# A helical minibinder against a CheW-like domain

A shallow protein surface poses a problem of balance. Nonpolar side chains gain by leaving water only if their shapes match, while polar groups need partners to replace the water they lose. The site considered here, on a CheW-like domain-containing protein from Microbulbifer, mixes hydrophobic strands with loops and acidic side chains, and the binder is an 89-residue helical miniprotein. Every structure and every effect on binding described here is a computational prediction, not a measurement.

Target sequence: MSGNGVDTLSSNEVPTEVSSLLLPLADGQLLVPVDTLSEIIALQSPVSAFDAPDWYMGELHWRELRLPLISFEVMRGSPMPVLRSNCRIAVLSSGNSDGDLPFFAVVLQGTPRLVRVTPADLAGREGDCAMGELMHVSVTGEAAVIPDLGTLEEACLDYRSSR

Starting binder: GITLKSLLRIVAEVAKRYGISISERNVRVLFQIFAEQQGISDFDDDDDVDDEIVEEFIDWFLDFFGKSSGVDVEEVREEILRAIREELQ

Predicted structure:
Amino acid sequence: MSGNGVDTLSSNEVPTEVSSLLLPLADGQLLVPVDTLSEIIALQSPVSAFDAPDWYMGELHWRELRLPLISFEVMRGSPMPVLRSNCRIAVLSSGNSDGDLPFFAVVLQGTPRLVRVTPADLAGREGDCAMGELMHVSVTGEAAVIPDLGTLEEACLDYRSSR
Amino acid sequence: GITLKSLLRIVAEVAKRYGISISERNVRVLFQIFAEQQGISDFDDDDDVDDEIVEEFIDWFLDFFGKSSGVDVEEVREEILRAIREELQ
């Protein structure tokens, strides 16, 4: 529901299909705004990255860009999950379209799901956030993490600038 | 009303003063998820945000951080609202 002077949507008292996205990981899921996801592509082997941290799997050619491909699970200290044919790669907007890394890619353990819940069904959970985690949440009783896209972008840029 | 751009900036600035280190970009992500759960999307930075949505978002944002951080939620809430009023003068 917009404020004075601008109305980008009609009434939302009868719900319009507006959703966030759950991105499946091996041991959990990420919750992101719908516009964060630019594209889902099939799993493919990245170009190897010399002397990269374990979570930096390599780089992909996507449209006219070279994107980092990362594993969120490995970044938080888990072993690399088994990569199966149902894995997907999500190209995410970093939220910094004017920066040096407007997009990066994350390996997923399946296909994203749309989720729409009331604010009462989305609750914060206590716990320390690891690198790349903004907030731990519960979505209809299922654990999820809202990623810190800026920290992920910065980590990728730190590796690239060291090369 | 306050524009989305100003709301996000003010929330990030005030939260930082009270020890909640969060960037404006991350406040935007949280606002987008909150708004989507309300059935609202497609906010532009220059759009005015309805006062009720502003207050609900502030309460939602602070409820999460106040419980885990030991921050005085009511003090932060009042400071955010004060900063919003100053922006609108």

Each mutant is built on, and compared with, the best design so far, called the reference.

## Helix 3 and the polar end of helix 2

With G39R/F64V, the predicted association of binder and target deteriorates sharply. In the reference, the binder's Phe64 in helix 3 rests on the target's Gly124 and Met135, while its loop residue Gly39 only grazes the target's Val18 and Arg116. The mutant finds no dependable binding arrangement. Valine may be too short to replace the ring, and the new arginine may be repelled by Arg116, but the effects cannot be separated.

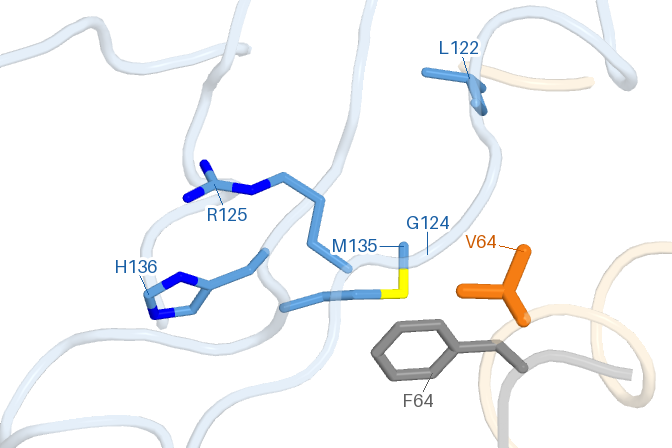
F64V beside the target's Gly124 and Met135, with the old side chain gray, the new one orange and target residues blue. The close-ups each come from a single predicted structure, whose polar contacts are dashed; the text goes by what most predictions agree on, which may be fewer bonds.

Think of N26A/F43L as a downgrade to predicted binding. The binder's Asn26, in helix 2, lies against the target's Leu134 and hydrogen-bonds to Asp148. Alanine cannot form that side-chain bond, and in an altered pose it touches the target's Asp35 instead. Binder position 43, in a loop, has no persistent contact before or after, so the missing amide is the likelier cause.

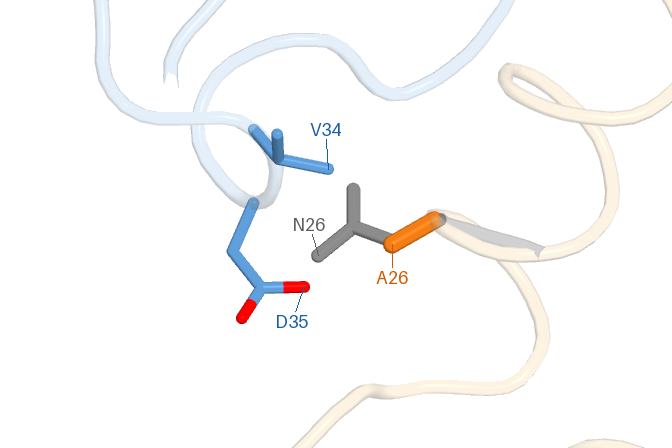
N26A near the target's Val34 and Asp35, with the old binder superimposed on the new pose.

F64W may render the binder far less potent than the reference, according to the prediction. Tryptophan still reaches the target's Met135 but loses Gly124. Because glycine has no side chain, a flat ring can lie close to its backbone, and the wider indole presumably cannot settle in the same way. Aromatic character alone is not enough here.

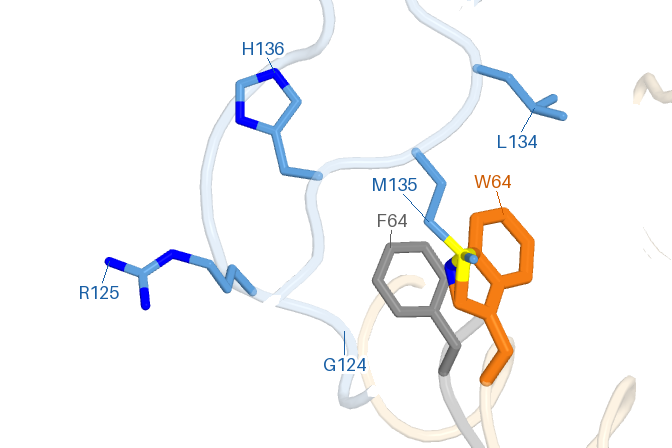
F64W with the target's Gly124, Leu134 and Met135.

With I22E/I53M, the modelled association seems to hold. The binder's loop residue Ile22 had touched the target's Leu134, whereas Glu22 lies near the like-charged Asp35 in a different pose. Position 53, in binder helix 3, makes no lasting contact in either form. The contacts do not explain why this exchange costs so little, and the reference stays unchanged.

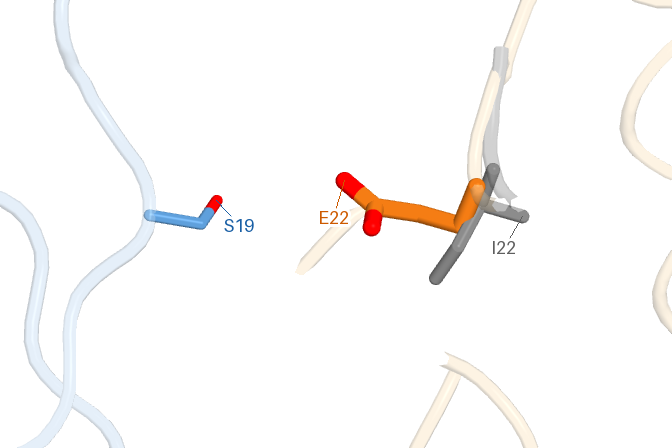
I22E near the target's Ser19, with the old binder superimposed on the new pose.

## The middle of helix 2

Think of V29F as a large downgrade to computed binding. The binder's Val29 touches the target's Pro33, and phenylalanine extends this contact to Leu31, Val32 and Ile146. However, the pose shifts. Although binder Ile33 and Arg25 find new partners, Asn26 loses its hydrogen bond to target Asp148, Leu30 leaves target Leu134, and Arg25 leaves target Gly95. The ring appears to enlarge its own footprint by displacing its neighbours.

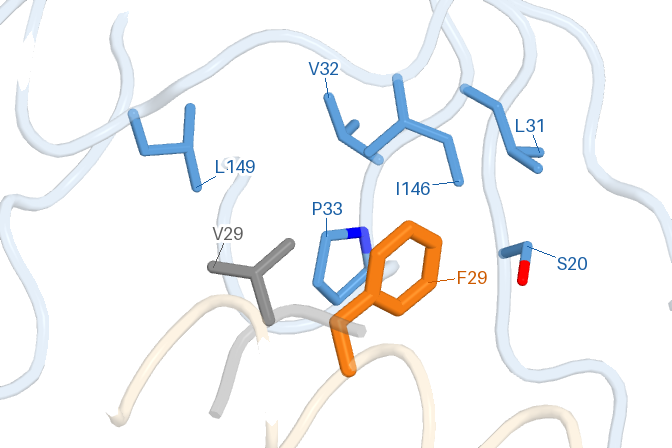
V29F among the target's Leu31, Val32, Pro33 and Ile146.

L30Y/I53M is predicted to leave the binder much less potent than the reference. The binder's Leu30 sits in a hydrophobic patch formed by the target's Leu134, Met135 and Ile146. Tyr30 instead meets target Val34 in a different pose, and Met53 again has no stable contact. Since I53M was part of a neutral mutant, a poor fit of the long, rigid phenol is the more plausible explanation.

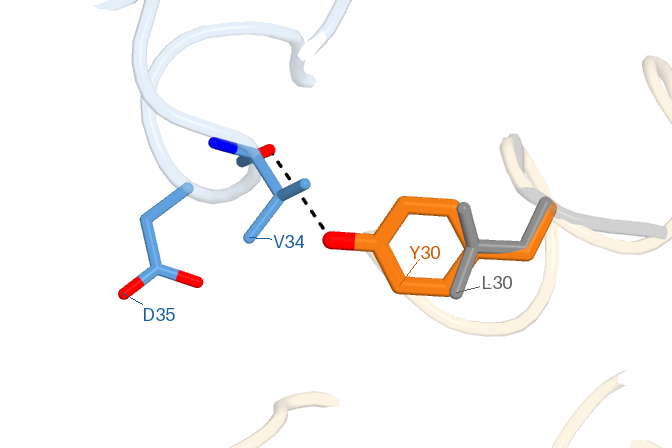
L30Y near the target's Val34 and Asp35, with the old binder superimposed on the new pose.

With L30V/F43W, the predicted association weakens greatly. Valine is hydrophobic but a carbon shorter than leucine, and it no longer holds the target's Leu134, Met135 or Ile146. The pose shifts, separating binder Asn26 from target Asp148 and binder Glu36 from target Val18. Position 30 seems to need leucine's reach, although Trp43, which has no steady target contact, could also disturb the binder's own loop.

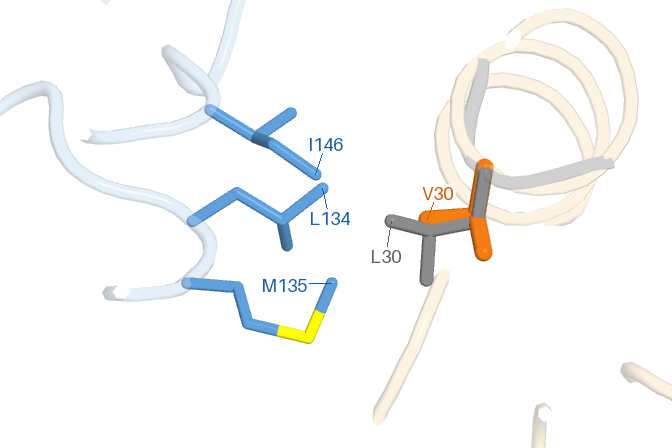
L30V facing the target's Leu134, Met135 and Ile146.

## Helix 3 and the rim of the site

Think of F64L as a severe downgrade to expected binding. The ring's contacts with the target's Gly124 and Met135 give way to a complex that cannot be placed reliably. This swap stands alone, so it shows that a sizeable hydrophobic residue is not sufficient. Leucine's branched tip probably cannot reproduce the flat face of the ring.

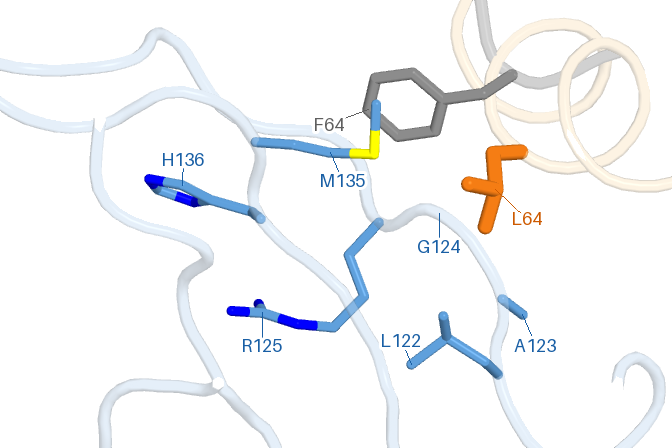
F64L beside the target's Gly124, Arg125 and Met135.

I40L/W60L may, by the computation, make the binder far less potent than the reference. The binder's Trp60, one turn from Phe64, covers the target's Leu122, while its loop residue Ile40 only brushes target Val18. No convincing pose emerges for the mutant. Losing the broad indole is the more obvious liability, since it could affect both the interface and the binder's own packing, but neither swap is tested alone.

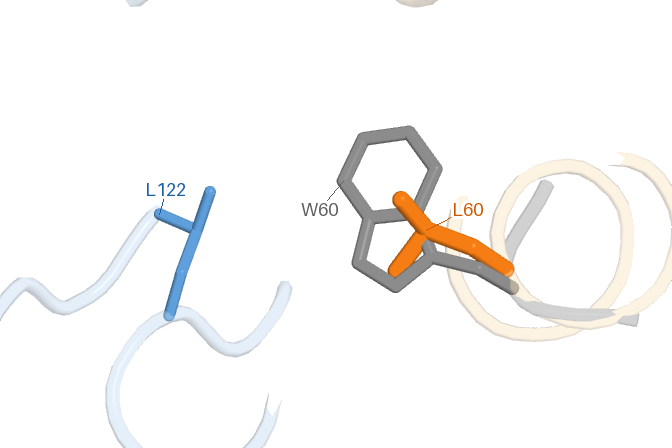
W60L near the target's Leu122, with the mutant superimposed on the earlier pose.

With Q32I, the modelled association deteriorates markedly. The binder's Gln32, in helix 2, lies against the target's Pro33, and with isoleucine the docking becomes uncertain. A more hydrophobic residue might seem suited to proline, but isoleucine branches next to the backbone. The contact may need a slender, flexible chain instead.

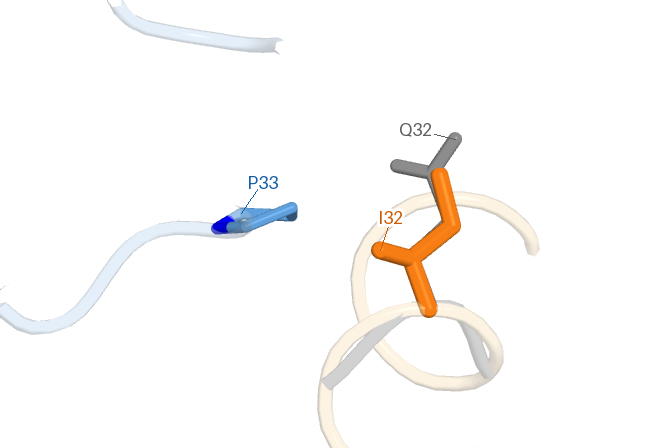
Q32I near the target's Pro33, with the mutant superimposed on the earlier pose.

## The far end of helix 2 and the following loop

Think of V29T/Q37S as an upgrade to predicted binding. Threonine is nearly the shape of valine and keeps the contact with the target's Pro33. The binder's Gln37 had hydrogen-bonded to target Ser20 and the backbone of Val117, whereas Ser37 gives up those bonds and sits against Val117 and Thr118. Meanwhile binder Ile33 gains target Leu122 and binder Trp60 gains target Met135, though binder Glu36 loses target Ser19.

The smaller side chain may let the helices seat more snugly, outweighing the lost bonds, but the credit belongs to the pair. Both swaps enter the reference.

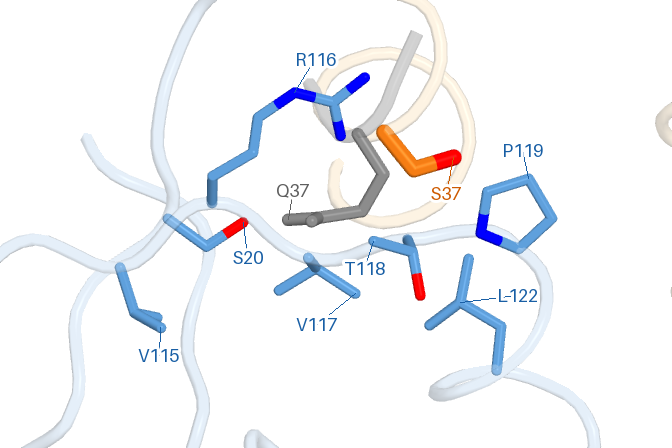
Q37S with the target's Ser20, Val117, Thr118 and Leu122.

Q32M/E36L is expected to render the binder less potent than this new reference. Met32 keeps the contact with the target's Pro33, consistent with a preference for an unbranched chain. The binder's Glu36 had hydrogen-bonded to target Ser20 and the backbone of Val34, but Leu36 retains only nonpolar contact with Val18 and Pro33. Binder Thr29 also comes off Pro33.

Binder Ser41 now reaches target Glu17, and binder Asp42 moves away from the like-charged target Asp35, yet neither compensates. Loss of the carboxylate's hydrogen bonds is the likeliest cost.

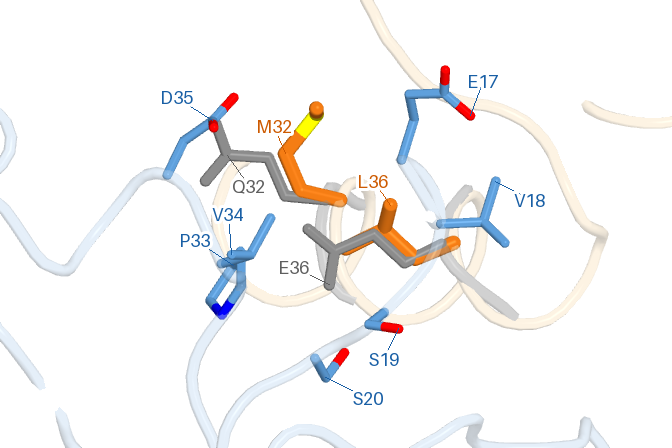
E36L and Q32M with the target's Val18, Ser20, Pro33 and Val34.

With S41A/F43L, the computed association seems to improve. Binder residue 41 still touches the target's Val18, and a methyl group should suit that nonpolar partner better than a hydroxyl does. Leu43 remains without a regular target contact, so any effect it has is probably indirect. Elsewhere, binder Phe65 gains target Leu134 while binder Leu30 loses target Met135. F43L also appeared in a weaker mutant, but neither pairing isolates it. Both swaps are carried forward.

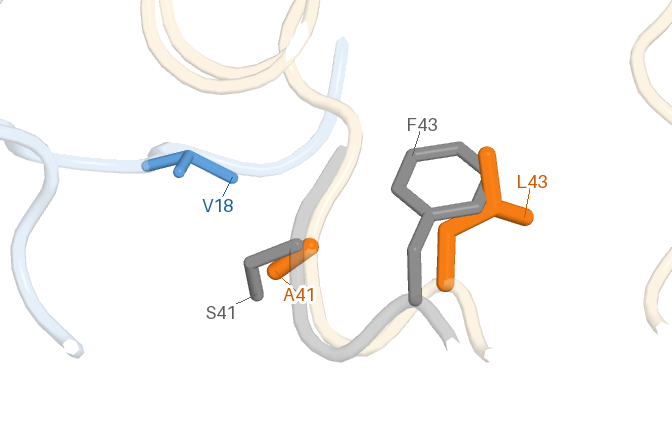
S41A and F43L, shown with the target's Val18.

## The hydrophobic face of helices 2 and 3

Think of L30N/F64L as a major downgrade to modelled binding. The reference sets binder Leu30 on the target's Leu134 and Ile146, and binder Phe64 on its Gly124 and Met135. The mutant has no well-defined pose. An amide is chemically ill suited to a nonpolar patch, but F64L alone was already very damaging in the starting design, so little can be concluded about Asn30.

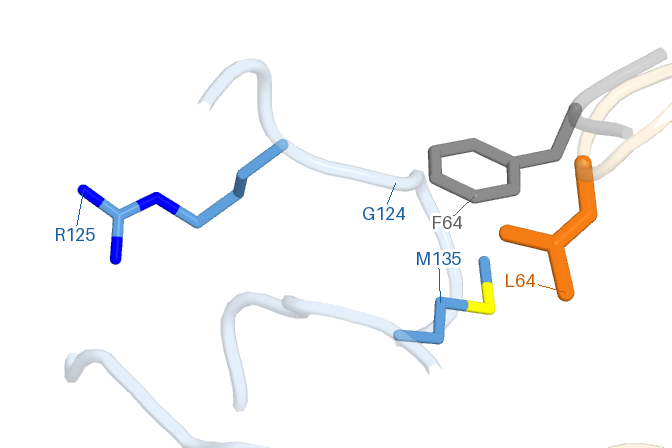
F64L near the target's Gly124, Arg125 and Met135, with the mutant superimposed on the earlier pose.

I33R/I40M is predicted to make the binder far less potent than the reference. The binder's Ile33 occupies the centre of the site, among the target's Leu31, Val32, Pro33, Leu122 and Ile146. Arg33 leaves all of these and touches target Leu65 in a different pose, while Met40 loses the faint contact with target Val18. The cost of burying a charge among hydrophobic residues probably dominates.

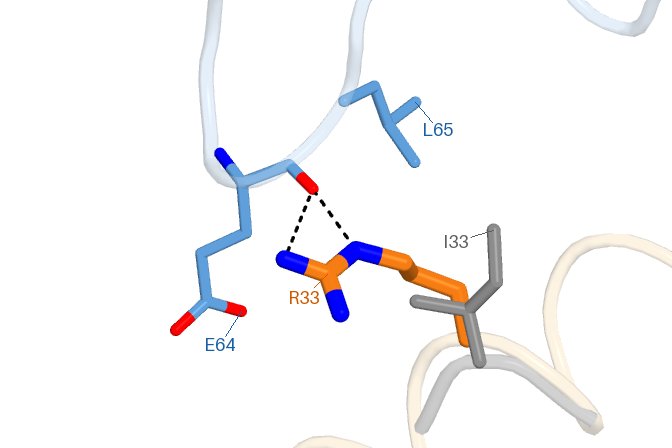
I33R near the target's Glu64 and Leu65, with the old binder superimposed on the new pose.

With F64Y, the predicted association improves. Tyrosine keeps the flat six-membered ring and its contacts with the target's Gly124 and Met135, which neither tryptophan nor leucine fully preserved. Its hydroxyl may give the ring a more water-friendly edge, but no hydrogen bond from it to the target appears, so the contacts leave the gain unexplained. The swap is kept.

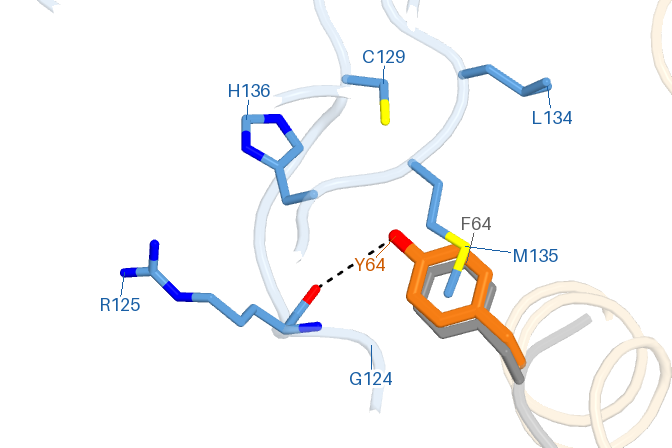
F64Y with the target's Gly124, Arg125, Leu134 and Met135.

## The assembled interface

The best design carries V29T/Q37S/S41A/F43L/F64Y. It is predicted to bind far better than the starting binder, in a confidently modelled pose.

Final binder: GITLKSLLRIVAEVAKRYGISISERNVRTLFQIFAESQGIADLDDDDDVDDEIVEEFIDWFLDYFGKSSGVDVEEVREEILRAIREELQ

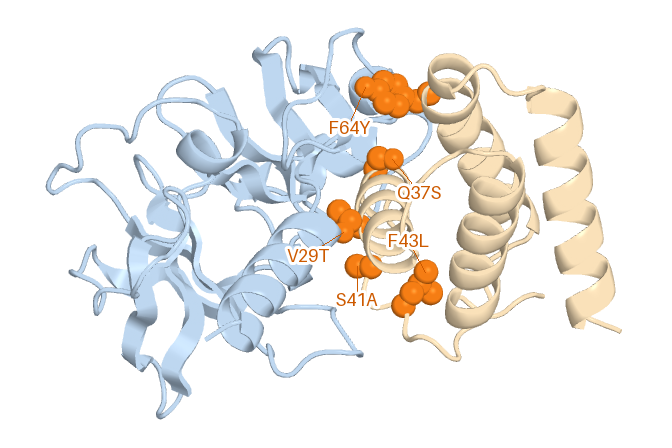
The whole final complex, with the target pale blue, the binder pale orange and the side chains that differ from the start as orange spheres.

The predictions favor a closely fitted hydrophobic centre. Binder Ile33 lies among the target's Leu31, Val32, Pro33, Leu122 and Ile146, and binder Leu30 reaches its Leu134 and Ile146. Helix 3 adds Trp60 on target Leu122 and Met135, Phe65 on Leu134 and Met135, and a six-membered aromatic ring at position 64, preferably tyrosine, over Gly124 and Met135.

Polar side chains hold the ends of helix 2. Binder Asn26 hydrogen-bonds to target Asp148, binder Glu36 to target Ser20 and the Val34 backbone, and binder Arg25, which was never varied, forms a salt bridge with target Glu153. Compact residues are favored at binder positions 29, 37 and 41, on the evidence of paired swaps, and an unbranched chain at 32.

The predictions argue against a bulky ring at 29, isoleucine at 32, and an indole or aliphatic residue at 64. With less certainty, because the swaps came in pairs, they also disfavor a charge at 33, a shorter or bulkier residue at 30, a smaller one at 60, and loss of the hydrogen-bonding groups at 26 and 36.